The binder, a 121-residue nanobody, covered a patch of the sporulation protein YabP from Proteinivoraceae made up of β-strands and a short, acidic loop. All structures and binding effects described here were computed, and none was measured.

Target: MSLEKQRENKEHKLVLTNQKKLEITGIEEVDSFNQEEIILVTFDNDLLAIKGEDLNVKNLSTDVGKVSIEGTVYEIIYAADKDSGKKGKGIIGKLFR

Starting binder: QVQLQESGGGLVQAGGSLRLSCAASGRGFSVNDMGWYRQAPGKERELVATISSGGSTNYADSVRGRFTIARDNAKNTVYLQMNSLNPEDTAVYYCNALVEDLLGDEVTDYWGQGTQVTVSS

In silico complex, binder last:
């Protein structure tokens, strides 16, 4: 099984349970994480921000493309910046303020 | 089946450095992501850093710029270089590895027993 074929067939999916447990697939990269904010990059190069309180990454695998998060989730925001670099940082800056 | 052995913890003065090591041993497996978590007294275990099999790294914001994760795939060993330590880094540090069987059908989390890091002021 080639890596290209596996990545093309993988879904990006979020499952949020009770605003407290968030399971995410289809994650290419983790840009940053702390207890208030987690910034991810999807396989399609979209930025995904998870904002909340007492966020804790319980499991992270970029080889499998999965992230498991617990805590109180307040916001889930996609930023449609498909180019890496300065454009992505500008959009991240707006999300952070 | 798979065992993780941490080493390198200890007592260090604030501003100092420590290097943790963790080797995965066993047969019939390949190692995916490896990482370090820590648990301070009275707190939940938290992710510190991960490194993928291809060398891609992720760091918690609280340690970025101070800690460096690295791995030696030939030895299935992950390292955590911890610089500019402060008392808030005091915790038990746990090694984690995602391990895939030979057929690639199952991915299982393995955890070490933990190594104490104590940073005195």
């Amino acid at each position: 099984m080639s890596l290209e074929k596996q990545r093309e067939n993988k879904e990006h999916k979020l499952v949020l349970t009770n605003q407290k447990k968030l399971e995410i697939t289809g994650i290419e990269e983790v840009d940053s994480f702390n207890q208030e904010e987690i910034i991810l990059v999807t396989f399609d190069n979209d930025l995904l921000a998870i904002k909340g309180e007492d966020l804790n990454v319980k499991n992270l695998s970029t080889d499998v493309g999965k992230v498991s998060i617990e805590g109180t989730v307040y916001e889930i925001i996609y930023a449609a910046d498909k180019d890496s670099g300065k454009k992505g940082k500008g959009i991240i800056g707006k999300l952070f303020r | 089946q798979v065992q993780l052995q941490e080493s390198g913890g200890g007592l260090v003065q604030a501003g100092g450095s420590l290097r943790l090591s963790c080797a995965a041993s066993g047969r019939g497996f390949s190692v995916n992501d490896m990482g370090w978590y820590r648990q301070a007294p009275g707190k939940e275990r938290e992710l510190v850093a991960t490194i993928s099999s291809g060398g891609s790294t992720n760091y918690a914001d609280s340690v970025r710029g101070r800690f460096t994760i690295a791995r030696d795939n030939a030895k299935n060993t992950v390292y955590l270089q911890m610089n500019s330590l402060n008392p808030e880094d005091t915790a038990v540090y746990y090694c984690n590895a995602l391990v895939e069987d030979l057929l690639g059908d199952e991915v299982t989390d393995y955890w070490g027993q933990g190594t104490q890091v104590t940073v005195s002021s």

Numbering is sequential along each chain, not an antibody scheme, and every change refers to the binder. In the starting model, the binder framework lay against target F33, V57 and L60, while the binding loops CDR1 and CDR2 met target S61, T62 and D63. CDR3 reached target N59.

## Mutant 1: N32I/S53T

N32 in CDR1 rested against target D63, and S53 in CDR2 hydrogen-bonded to it. With N32I/S53T, the binder was predicted to hold the target less firmly than the starting design did. No reliable pose emerged. Branched side chains may have crowded the aspartate, but the changes were not tested separately.

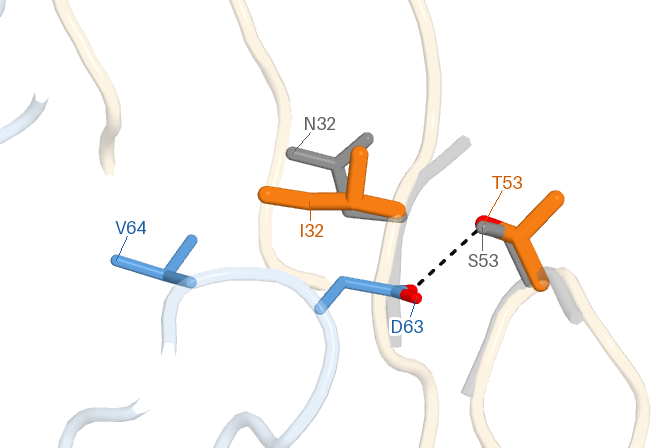
N32I/S53T near target D63 and V64, with old side chains in gray, new ones in orange and target residues in blue. Dashes in these pictures mark polar contacts in a single prediction; the text follows the consensus of the predictions, so the two can differ.

## Mutant 2: Y59W

Y59 in CDR2 only grazed target F33. Carrying Y59W, the binder formed a weaker modelled interaction than the starting design. Its placement was uncertain, and the larger ring may have been hard to accommodate.

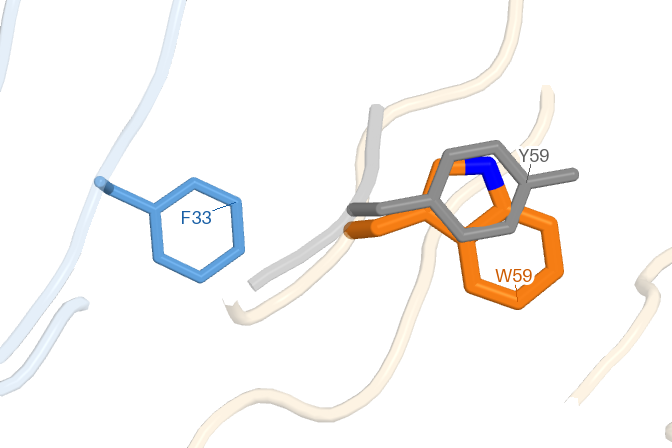
Y59W beside target F33.

## Mutant 3: N32L/D33S/S52V/L98G

N32 lay against target D63, and D33 in CDR1 hydrogen-bonded along target S61, T62 and D63. S52 in CDR2 brushed target T62 and D63, as L98 in CDR3 did target N59 and S61. When these changes were introduced, predicted binding weakened. The complex could not be modelled with confidence. Loss of the D33 bonds was a plausible cause, though not an isolated one.

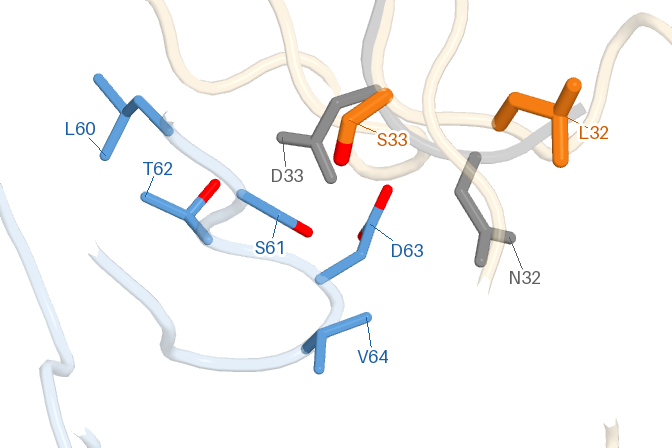
D33S and N32L near target L60 to V64, with the mutant laid onto the earlier pose.

## Mutant 4: T50G

T50 in CDR2 packed against target L60. In the T50G mutant, the computed association was weaker than in the starting design, and no dependable pose was found. Glycine has no side chain, so it may have left a gap beside the leucine or loosened the binder strand.

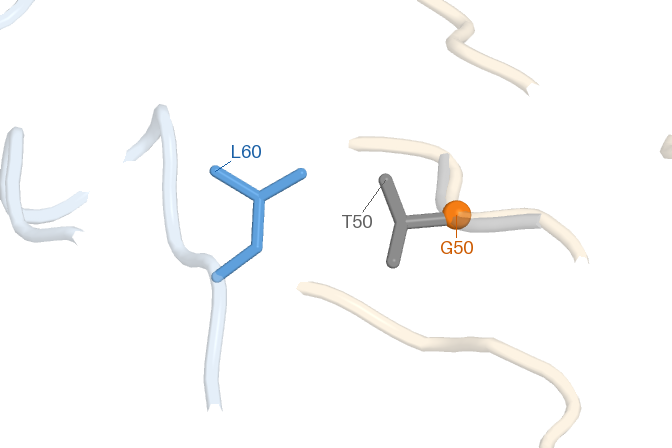
T50G beside target L60, with the mutant laid onto the earlier pose.

## Mutant 5: D33N

D33 hydrogen-bonded to target S61 and T62 and to the backbone of target T62 and D63, despite sitting near the like charge of target D63. D33N was predicted to disfavor binding, and the pose became uncertain. Asparagine removes the repulsion but replaces an accepting oxygen with a donor group, which suggested that the carboxylate's hydrogen bonds outweighed the cost of its charge.

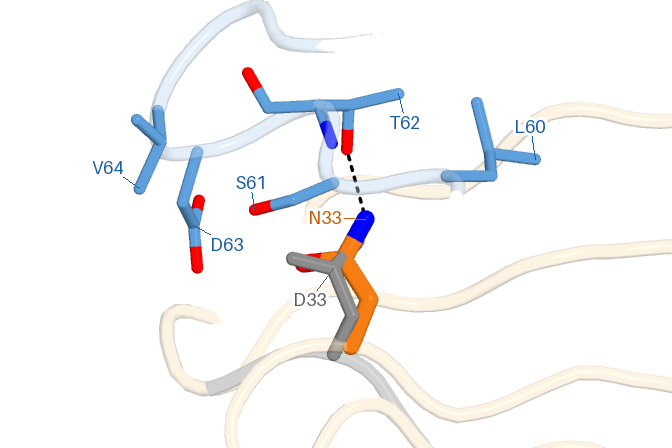
D33N near target S61, T62 and D63.

## Mutant 6: G54R

G54 in CDR2 made marginal contact with target D63. The G54R mutant was predicted to engage the target about as strongly as the starting design. The arginine formed no salt bridge with that aspartate and instead lay near the similarly charged target R7. The change was not kept.

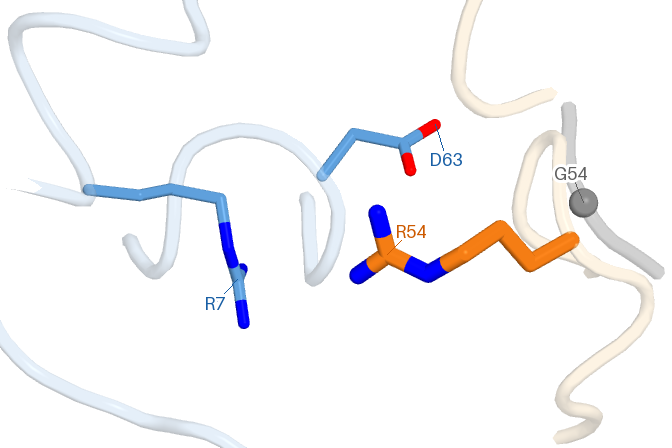
G54R with target R7 and D63.

## Mutant 7: G54Q

The same glycine, at the fringe of target D63, was replaced by glutamine. With G54Q, the modelled binder held the target about as firmly as before. Q54 found no lasting partner, suggesting that this position had room for a long side chain but little to offer it. Glycine was retained.

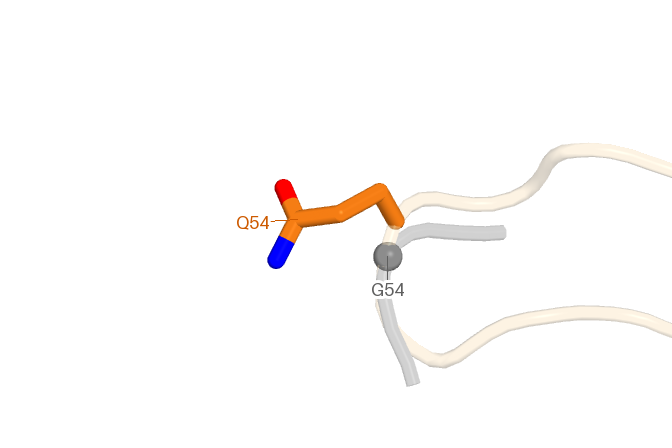
G54Q, with no target residue close enough to be drawn.

## Mutant 8: N32R

N32 sat against target D63. Carrying N32R, the binder formed a predicted interaction that roughly matched that of the starting design. R32 packed against the same aspartate without a salt bridge, so a nearby positive charge was apparently not enough. The starting design remained the best so far.

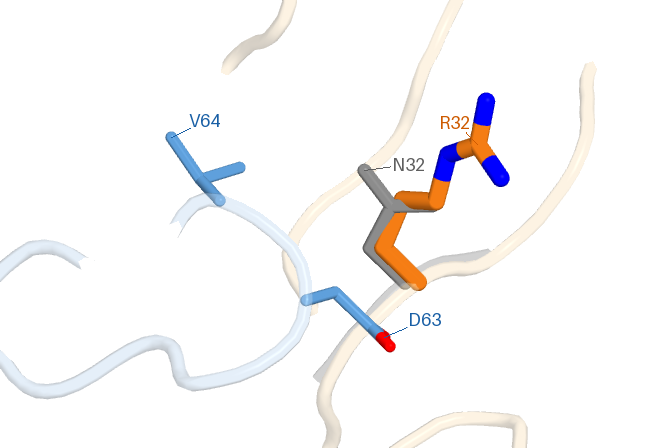
N32R near target D63 and V64.

## Mutant 9: E106D

E106 in CDR3 had no persistent contact with the target. When E106D was introduced, computed binding was essentially unchanged, although an unreliable pose left this result in some doubt. Shortening an unengaged acidic side chain would be expected to matter little. The change was not kept.

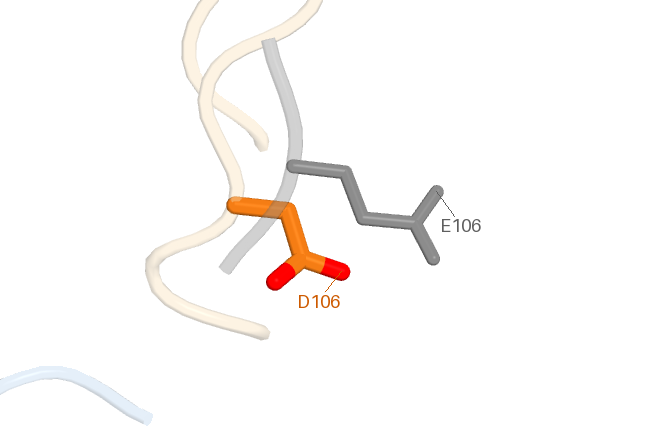
E106D, with no target residue within drawing distance.

## Mutant 10: N58Q/Y59A/L103K/D109Q

In CDR2, N58 packed against target V30 and L60, and Y59 skimmed target F33. In CDR3, L103 had no stable partner and D109 hydrogen-bonded to target N59. In this mutant, the predicted association was stronger than in the starting design, making it the best design so far.

Q58, A59 and Q109 kept their predecessors' contacts, K103 stayed unengaged, and binder T50 eased away from target L60. The contacts did not explain the gain. Removing a negative charge and adding a positive one may have suited the acidic target loop, but no change could be credited individually.

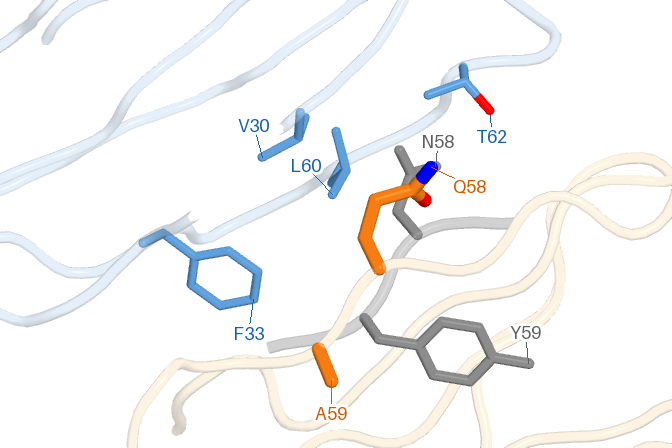
N58Q and Y59A near target V30, F33, L60 and T62.

## Mutant 11: T50V/A59T

T50 now touched target L60 only lightly, as A59 did target F33. T50V/A59T disfavored binding in the model relative to mutant 10, and gave no trustworthy pose. Valine resembles threonine in shape but lacks its hydroxyl. Either that loss or the branching at position 59 could have been responsible.

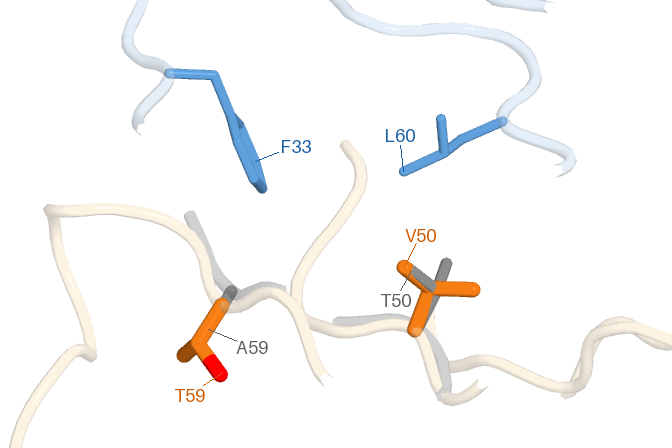
T50V/A59T near target F33 and L60.

## Mutant 12: D33Q/T50F

D33 hydrogen-bonded to target S61 and the backbone of target T62 and D63, while T50 grazed target L60. The D33Q/T50F mutant was predicted to engage the target less strongly than the best design so far. Its pose was unresolved. As with D33N, loss of the carboxylate may have mattered, though the bulky phenylalanine could also have interfered.

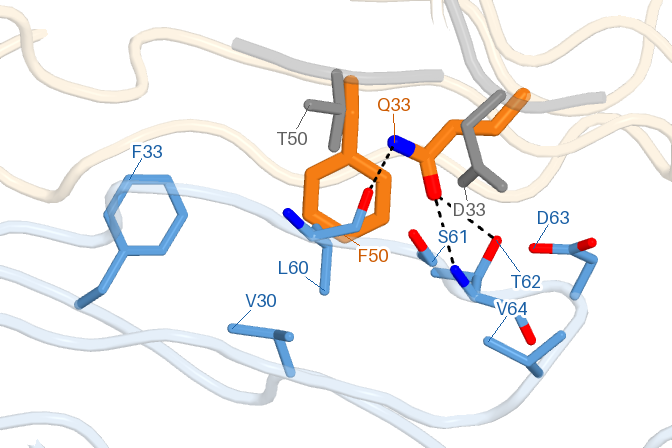
D33Q/T50F near target V30, F33 and L60 to V64.

## Mutant 13: N32K

N32 still leaned on target D63. With N32K, the binder was predicted to hold the target more firmly than mutant 10 did, and the change was carried forward.

K32 packed against the aspartate, again without a salt bridge. Binder L98 shifted from target S61 to target V64, from which binder V107 drew back. Charge attraction may have helped, but because arginine had brought no gain in the starting design, the slimmer shape of lysine or the intervening changes probably also mattered.

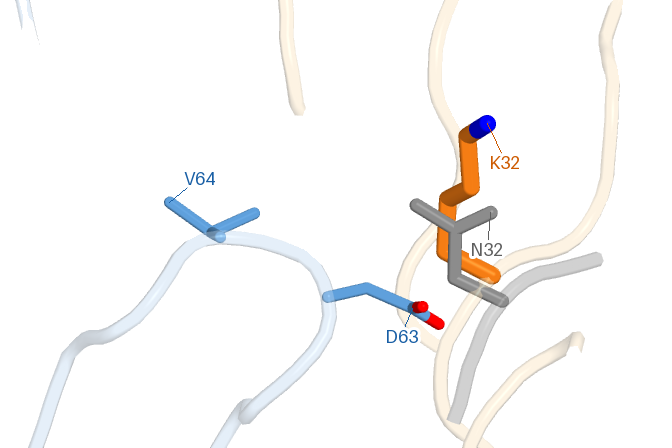
N32K near target D63 and V64.

## Mutant 14: S52F/K103T/D105N/Q109N

S52 brushed target T62 and D63. In CDR3, K103 had no regular contact, D105 grazed target M1, and Q109 hydrogen-bonded to target N59. Carrying these changes, the binder formed a much weaker computed interaction than mutant 13, and could not be placed reliably. Phenylalanine may have crowded the target loop, or the shorter N109 may have missed its partner.

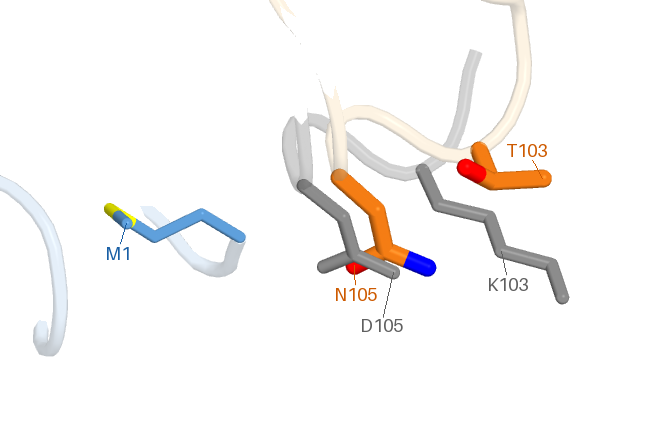
D105N and K103T with target M1, the mutant laid onto the earlier pose.

## Mutant 15: T50Y/S52R/A59Y/V107I

All the replaced residues made only glancing contacts: T50 with target L60, S52 with target T62 and D63, A59 with target F33, and V107 in CDR3 with target V64. When these changes were introduced into the best design so far, predicted binding weakened greatly. No credible pose was obtained. Every change added bulk, so crowding was a likely cause, although the starting design had accommodated Y59.

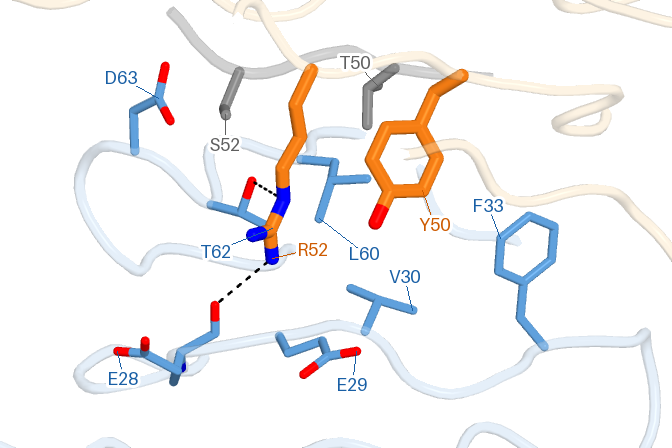
T50Y and S52R near target V30, F33, L60, T62 and D63.

## Mutant 16: S52G/V107P

S52 lay at the edge of target T62 and D63, and V107 at the edge of target V64. In the S52G/V107P mutant, the modelled association was stronger than in mutant 13, and both changes were kept.

The new residues made the same faint contacts, which left the gain unexplained. Glycine may have let CDR2 settle against the target loop, or proline may have stiffened CDR3.

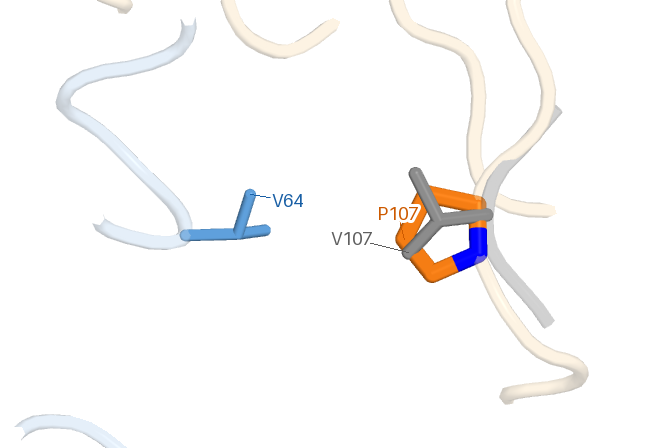
V107P beside target V64.

## Mutant 17: S56G

S56 in CDR2 made slight contact with target T62. S56G had an essentially neutral influence on predicted binding. G56 no longer touched the target consistently, suggesting that the serine had contributed little. Mutant 16 remained the best design so far.

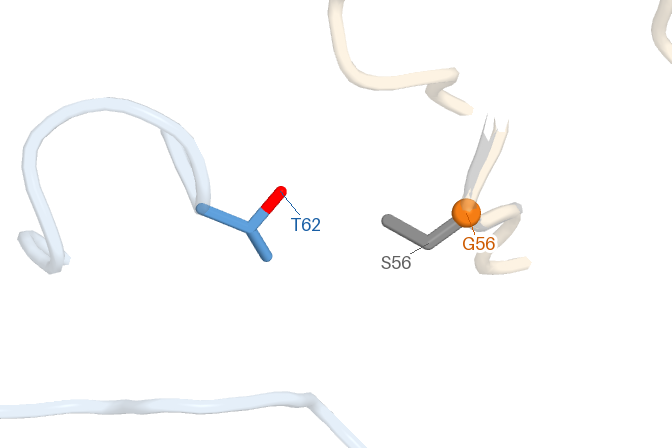
S56G near target T62.

## Mutant 18: S53H/A59N

S53 hydrogen-bonded to target D63 through both its side chain and its backbone, and A59 skimmed target F33. The S53H/A59N mutant was computed to engage the target less strongly than mutant 16.

H53 kept only the backbone bond, binder D33 lost a hydrogen bond to target T62, and N59 of the binder still skimmed the phenylalanine. This pointed to the serine hydroxyl as a support for the polar network, although A59N could not be excluded.

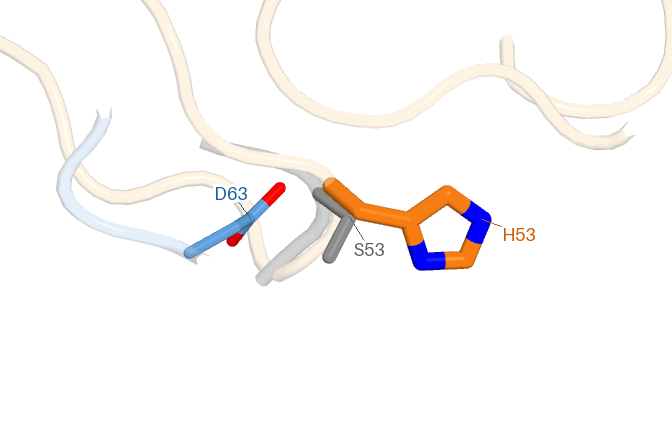
S53H beside target D63.

## Mutant 19: E106W

E106 still had no steady partner on the target. With E106W, the binder was predicted to hold the target more firmly than mutant 16 did, and the change was kept.

W106 packed against target E23, K66, V67 and S68. The backbone of binder D105 gained a hydrogen bond to target K66, P107 settled onto target V64, and L98 moved from target V64 back to target S61. The broad indole ring probably covered strand surface that neither glutamate nor aspartate could use, drawing CDR3 onto the target.

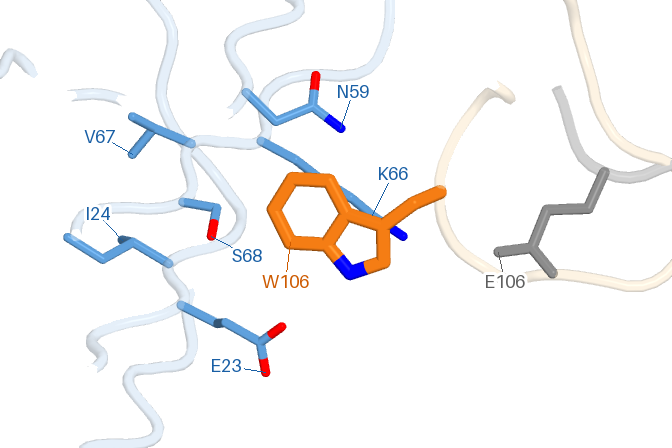
E106W near target E23, K66, V67 and S68, with the old binder laid onto the new pose.

## What the predictions favored

Mutant 19 was the best design overall, carrying N32K/S52G/N58Q/Y59A/L103K/E106W/V107P/D109Q. Its interface was modelled with confidence, and its predicted binding was far stronger than that of the starting design.

Final binder: QVQLQESGGGLVQAGGSLRLSCAASGRGFSVKDMGWYRQAPGKERELVATIGSGGSTQAADSVRGRFTIARDNAKNTVYLQMNSLNPEDTAVYYCNALVEDLKGDWPTQYWGQGTQVTVSS

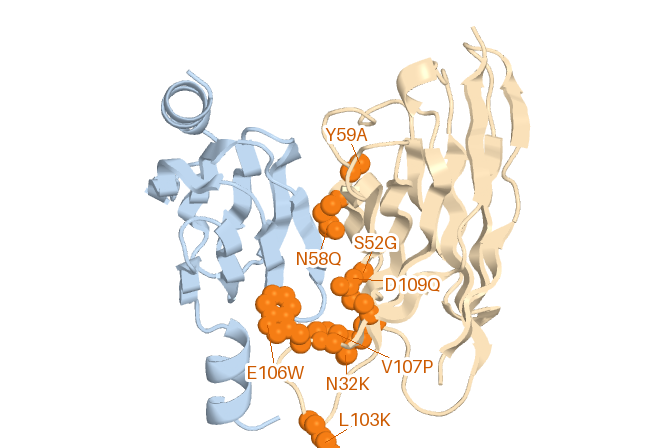
The final complex, with the target in pale blue, the binder in pale orange and the side chains that differ from the start as orange spheres.

At the target loop, the predictions favored short polar side chains: aspartate at binder position 33 for target S61 to D63, and serine at 53 for target D63. Lysine was preferred beside them at 32. On the strands around target E23 and K66 to S68, they favored a large aromatic residue at binder position 106.

The binder framework supplied much of the remaining interface, although it was never varied. L47 and A60 covered target F33, with L47 also reaching target V57 and L60. D61 bonded to target F33 and N34, R64 to the backbone of target D31, and E44 formed a salt bridge with target K58. Outside the framework, binder Q58 packed against target V30 and L60, and Q109 met target K58 and N59.

The predictions argued against removing the binder's D33 carboxylate, replacing T50 or placing tryptophan at 59. Larger residues at 52 and 53 also fared poorly, though only in combined mutants, and changes at 54 and 56 offered nothing. Overall, they favored keeping the residues facing the target loop and L60 compact, and adding bulk where CDR3 could lie across the strands.